# Nanobody interface changes against a HicB-like antitoxin

The target was a Patescibacteria protein containing a HicB-like antitoxin domain. Its binding site combined an exposed strand, neighbouring helices rich in nonpolar side chains, and several arginines.

Target sequence: MVISKPSQIKLSVSITKQGKRYVAYSPALDFVTSGRSETEARKRFAEGVLLFLEGLEEMGTTEEVLKSLGWERERKQWQPPKIVSHSSMSLRIPVAV

Starting nanobody (VHH): QVQLQESGGGLVQAGGSLRLSCAASERLDDLAVMGWFRQAPGREREFLAQIRLLDDSTYYAESVKDRTTISRDNAKNTVYLEMNNLNADDTGIYFCAASRFYFKRGPIRAEYWGQGTQVTVSS

Computed backbone of the complex, before any changes:
């Protein structure tokens, strides 16, 4: 071959259930989609991100948009913002009066 | 693919109102956001309003928010744009837009566009 993929990236995705829909969110792209199942939400996430990135290339705005989202270009490849940690925090929530 | 059909354009008197409709070929619940843009001759396409179909939150361009309303009718798979107190600067082609995804910060990045409907404001 061989043509290697120009960029293959790993994106963090969080999926939450909101009513009957599964909502997928990408912090790196500030991107939201949903589906009627987790499987559908993941599929729409992949499709939507690809369409988004392709659209940026077609419009010639990739650098402007990705830099505004905190992406950096390393050796001609765009890299998402580095995730330093992912955790949860236990908090006491004030009781409503 | 989702198809969008605008209607309700035409000639309107200055000071009058318009109500545009955009019918989608899919259920609104299977989309994430719909919105409206317009384009005056010689100008770039301008965002006007959007509605996020997952939670019904609405957002308007600052220049039109005081006289503009976006709403939906799930039974008809239709989103509406109402705009009051029209003037000559409102003349242009009005486009419906939709997407199966949205960005939390910023206007709709359309996946689908309608063909547009002409609105002409006369004095």
């Amino acid at each position: 071959m061989v043509i290697s993929k120009p960029s293959q990236i790993k994106l963090s995705v969080s999926i939450t259930k909101q009513g009957k829909r599964y909502v997928a969110y990408s912090p790196a792209l500030d991107f939201v989609t949903s589906g009627r199942s987790e499987t559908e939400a993941r599929k729409r996430f992949a499709e939507g991100v690809l369409l988004f990135l392709e659209g940026l290339e077609e419009m010639g705005t990739t650098e402007e948009v990705l830099k505004s989202l905190g992406w950096e270009r390393e050796r001609k490849q765009w890299q998402p913002p580095k995730i330093v940690s992912h955790s949860s925090m236990s908090l006491r929530i004030p009781v409503a009066v | 693919q989702v198809q969008l059909q605008e209607s309700g354009g035409g000639l309107v008197q200055a000071g009058g109102s318009l109500r545009l409709s955009c019918a989608a070929s899919e259920r609104l619940d299977d989309l994430a956001v719909m919105g409206w843009f317009r384009q005056a001759p010689g100008r770039e396409r301008e965002f006007l309003a959007q509605i996020r179909l997952l939670d019904d939150s609405t957002y308007y361009a600052e220049s039109v928010k005081d006289r503009t309303t976006i709403s939906r009718d799930n039974a008809k798979n239709t989103v509406y744009l109402e705009m009051n107190n029209l003037n000559a600067d409102d003349t242009g082609i009005y486009f419906c837009a939709a997407s199966r995804f949205y960005f939390k910060r910023g206007p709709i990045r359309a996946e689908y566009w309608g063909q547009g409907t002409q609105v002409t404001v006369s004095s």

Residues were numbered sequentially along each chain, not by an antibody convention. None of these nanobodies was made or assayed, and all structures and effects on binding were predictions. Each variant was built from the best design so far, the incumbent, and compared with it.

## CDR1 and the centre of CDR3

The first change, L28I, altered a CDR1 leucine that had no stable contact with the target. It was expected to make little difference, and the starting design remained the incumbent. Isoleucine found no partner either, which probably explained the tolerance.

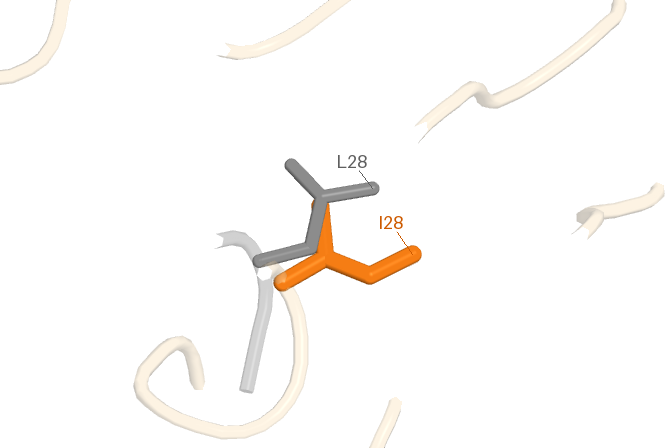
L28I, with the old side chain in gray and the new in orange; target residues, otherwise blue, were too distant to draw. Throughout, dashed lines are the polar contacts of just the one model drawn; the text follows the consensus of the predictions, so the two can differ.

In CDR3, F101T replaced a ring that rested against target F31, T33 and G48. This change was expected to hurt greatly and was discarded. The nanobody could no longer be placed reliably, perhaps because a small polar side chain could not fill the space between strand and helix.

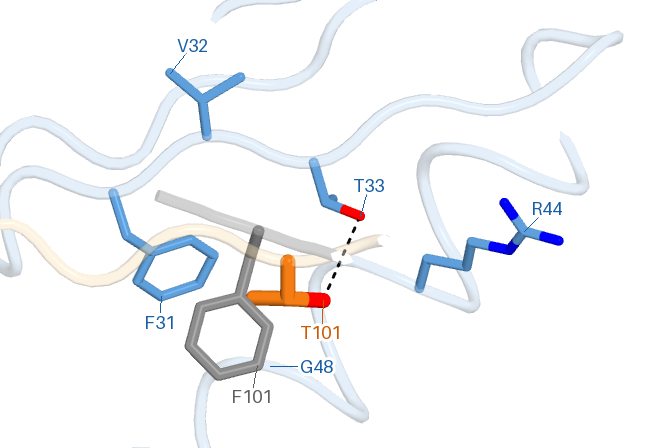
F101T with target F31, V32, T33, R44 and G48.

F101L exchanged the same ring for leucine. It too was expected to hurt severely and was dropped. No dependable binding arrangement emerged, suggesting that nonpolar character alone could not substitute for the size and flatness of phenylalanine.

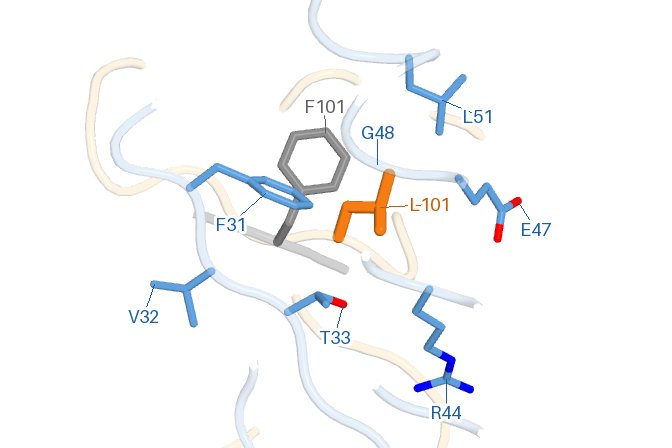
F101L among target residues including F31, T33, G48 and L51.

R27K changed a CDR1 arginine lying near another positive charge, target R36. The expected effect was neutral, so the incumbent stood. Lysine only grazed R36 and, being positive itself, presumably left the electrostatics much as they were.

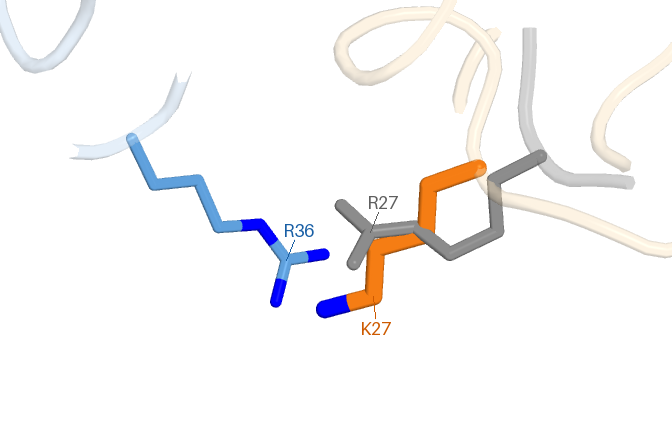
R27K beside target R36.

## CDR2 and the positions along CDR3

Binder R100 hydrogen-bonded through its backbone to target T33 and formed a salt bridge with target E47, but also lay near the like-charged target R44. Replacing it in R100L was expected to hurt, and the change was rejected. The variant's placement was uncertain; leucine may have offered too little packing to repay the lost salt bridge.

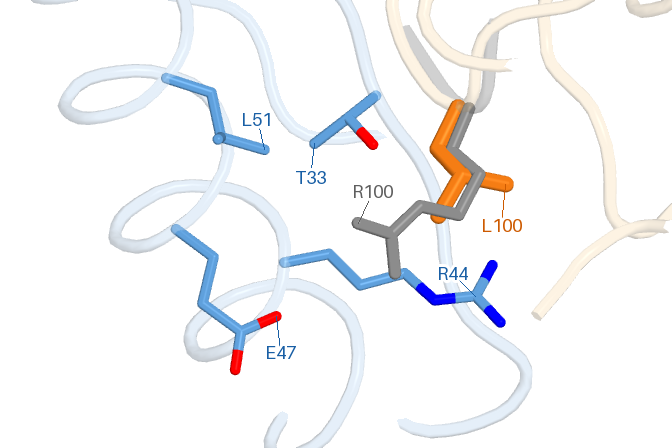
R100L with target T33, R44, E47 and L51.

D56G removed a CDR2 side chain that had no consistent target partner. Expected neither to help nor to hurt, it was not retained. Glycine was equally uninvolved, as would suit a position outside the interface.

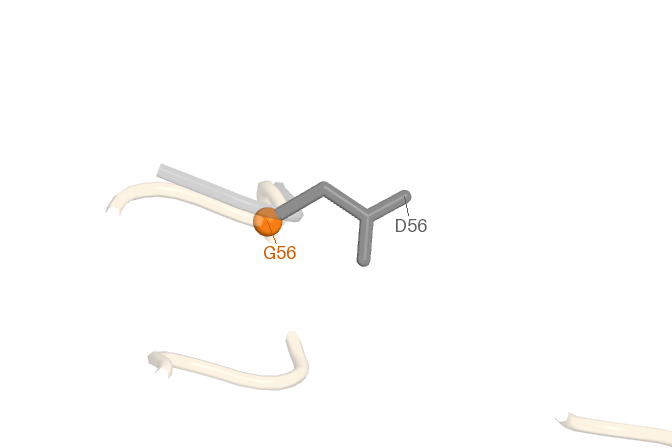
D56G, with no target residue near enough to show.

The next variant combined R100Y, at the arginine beside target R44 and E47, with G106L, at a CDR3 glycine lacking stable contacts. Together they were expected to help, and the variant became the incumbent. Y100 kept the backbone bond to T33 and lay against R44, while L106 reached target F52, G55 and L56. Binder F101 and F103 gained target L51, although some contacts lapsed, including that of F101 with target F31. Relief of charge repulsion and added nonpolar burial were both plausible causes, but neither change was examined alone.

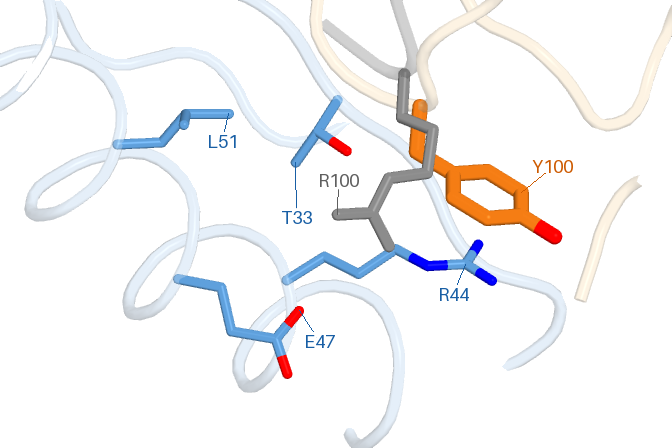
R100Y with target T33, R44, E47 and L51.

## CDR3 against the target helices

R109V replaced an arginine that now touched target L51 and G55, hydrogen-bonded to the L51 backbone and formed a salt bridge with target E58. Binding was expected to stay about the same, and the incumbent was kept. Valine made no lasting contact, while other contacts were traded across the interface. The arginine's polar interactions may have been worth little, as is common where water competes for them.

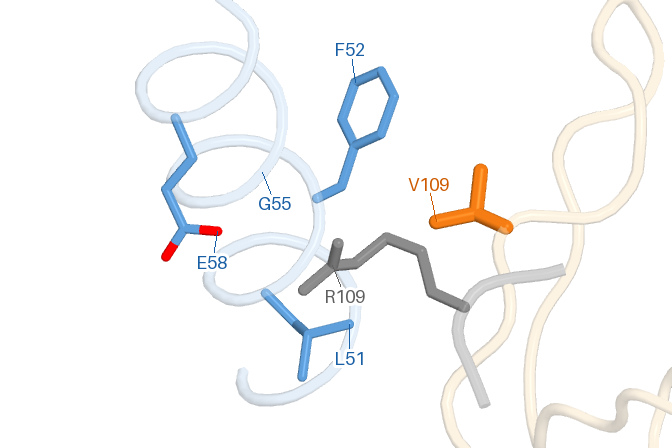
R109V with target L51, F52, G55 and E58.

F101H and L106R were introduced together. The phenylalanine had contacted target T33, R44, E47, G48 and L51, and the leucine target F52, G55 and L56. The pair was expected to hurt and was set aside. The nanobody shifted, leaving H101 against target F31 and R106 hydrogen-bonded to target S68. More polar side chains probably suited this surface less well, though their separate effects were unknown.

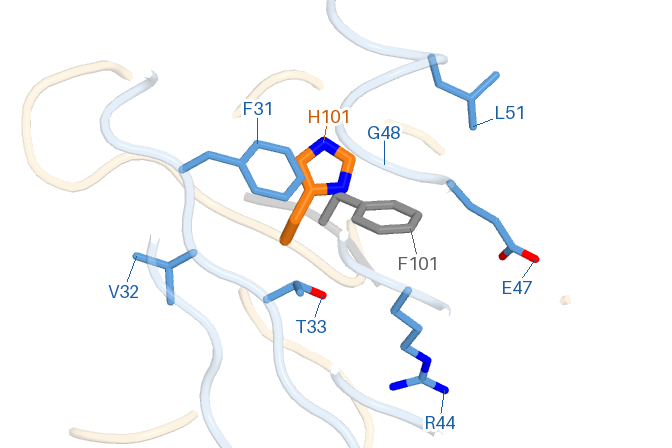
F101H among target residues including F31, T33, G48 and L51.

R109F put a ring in place of the arginine that contacted target L51, G55 and E58. This change was expected to help and was carried forward. F109 lay against L51, and binder F101 regained target F31. Since valine had brought no benefit here, the gain probably required a nonpolar side chain large enough to reach the helix.

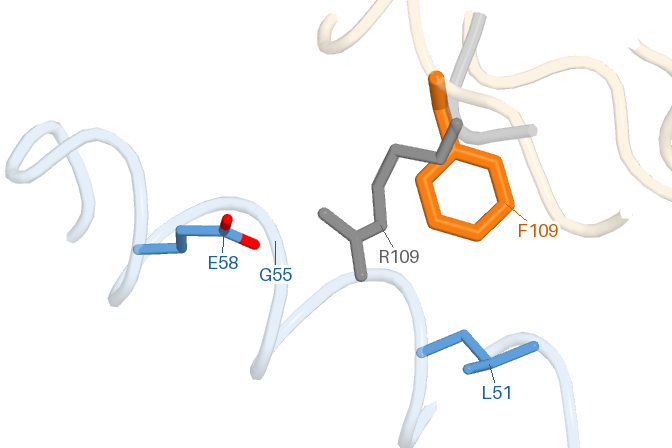
R109F with target L51, G55 and E58.

Y100F removed the hydroxyl from the binder tyrosine that rested on target R44 and bonded through its backbone to target T33. No appreciable effect was expected, and tyrosine stayed. Phenylalanine preserved both interactions, implying that the hydroxyl was dispensable.

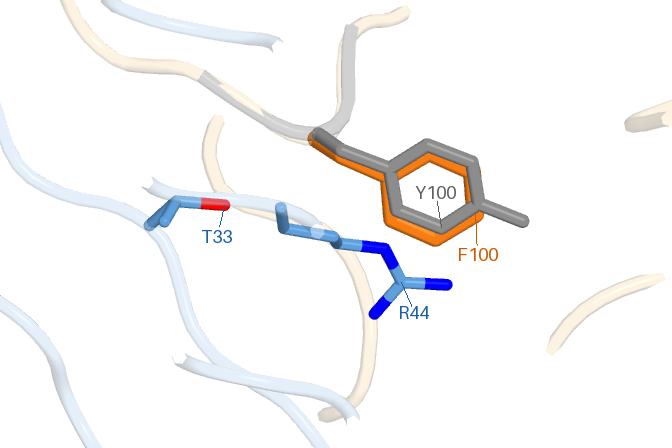
Y100F with target T33 and R44.

Y100A truncated the same tyrosine and was paired with R105N. Binder R105 had formed a salt bridge with target D30, hydrogen-bonded to target S68 and touched target F52, V65 and L69. The combination was expected to hurt badly and was discarded. No reliable complex was predicted. Loss of the ring, of the arginine's reach and charge, or of both could have been responsible.

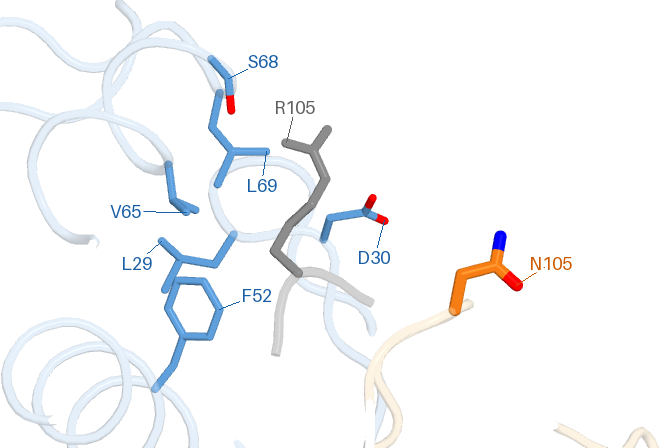
R105N, overlaid on the earlier design's pose, with target L29, D30, F52, V65, S68 and L69.

Another variant carried F103Y and L106Y. Binder F103 had sat against target F31, G48, L51 and F52, and binder L106 against target F52, G55 and M59. The two tyrosines were expected to hurt, leaving the incumbent in place. Y103 instead met target L29, D30, F52, V65 and L69, while Y106 touched only V65. Added bulk or polarity at either position may have disturbed the packing around F52.

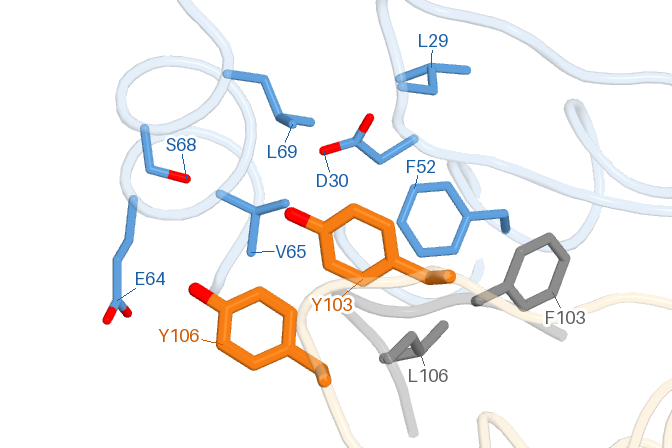
F103Y and L106Y with target residues including L29, D30, F52, V65 and L69.

F103I alone then replaced the ring that contacted target F31, G48, L51 and F52. Isoleucine was expected to help, and this variant took over as incumbent. I103 kept F31 and F52 and added target L29 and D30. Binder F101 gained target F52 while leaving T33, R44 and E47. Binder D30 recovered a backbone hydrogen bond to target R44, and binder L54 its contact with target S34. A compact, branched side chain possibly let the loop settle better along the strand.

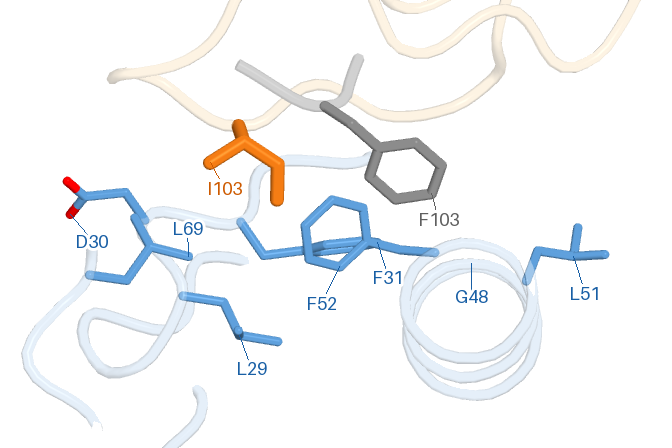
F103I with target residues including L29, D30, F31 and F52.

## Contacts with the target strands

In CDR2, L54I altered the leucine touching target S34. The change was expected to be roughly neutral and was not adopted. I54 met target R21 and V23 instead, and binder L28, L31 and L53 gained backbone hydrogen bonds to R21. The contacts did not explain why these additions brought no benefit.

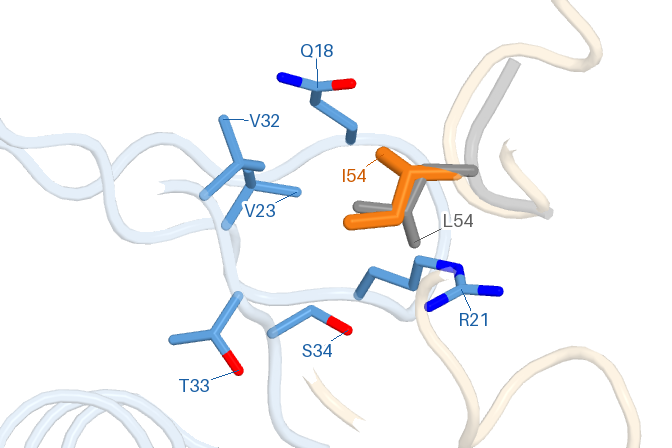
L54I with target residues including R21, V23 and S34.

F101S replaced the CDR3 ring, by now seated against target F31, G48 and F52. Serine was expected to hurt, so phenylalanine was retained. S101 touched target F31 and T33 and hydrogen-bonded to the latter, but binder Y100 lost its own backbone bond to T33. The new polar contact apparently could not make up for the missing ring.

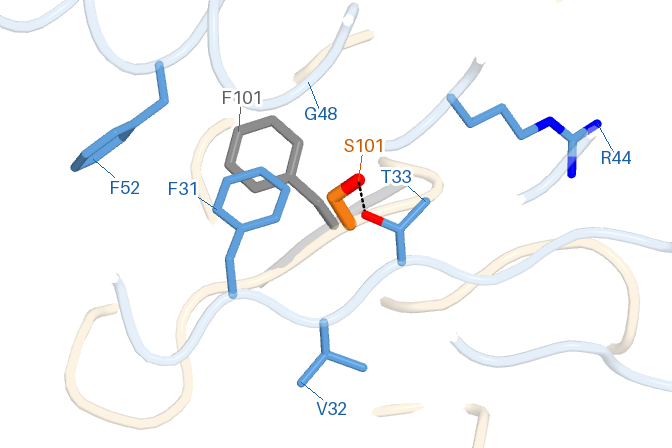
F101S with target F31, V32, T33, R44, G48 and F52.

## The interface as a whole

The best design carried R100Y, F103I, G106L and R109F, all in CDR3. Relative to the start, these changes together were expected to help greatly, and the interface was predicted with confidence.

Final sequence: QVQLQESGGGLVQAGGSLRLSCAASERLDDLAVMGWFRQAPGREREFLAQIRLLDDSTYYAESVKDRTTISRDNAKNTVYLEMNNLNADDTGIYFCAASYFYIKRLPIFAEYWGQGTQVTVSS

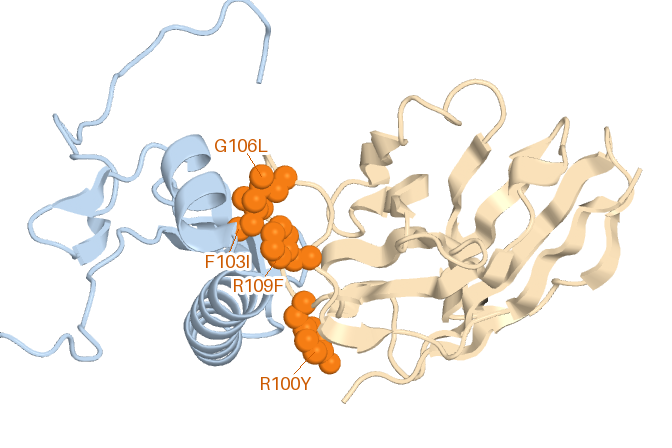
The final complex, with the target in pale blue, the binder in pale orange and the side chains changed from the start as orange spheres.

The predictions favored a CDR3 that paired with the target strand while covering the adjacent nonpolar surface. Binder Y102 and K104 made backbone-to-backbone hydrogen bonds with target V32 and D30, respectively, and binder D29 and D30 in CDR1 engaged target R21. None of those positions was varied, so their side-chain preferences remained open.

Among the varied binder positions, the predictions favored phenylalanine at 101, isoleucine at 103 and a large nonpolar residue at 109, where phenylalanine finally lay against target F52 and M59. They also favored an aromatic ring at 100, beside target R44, in combination with leucine at 106. Target F52 was the shared partner of binder positions 101, 103, 106 and 109. Arginine at 105 supplied a salt bridge to target D30 and seemed worth keeping, although it was never changed alone.

The changes to avoid were smaller or more polar replacements for F101, leucine at 100, simultaneous shortening of 100 and 105, and the combinations that put arginine or tyrosine at 106. The substitutions tried in CDR1 and CDR2 offered no predicted advantage.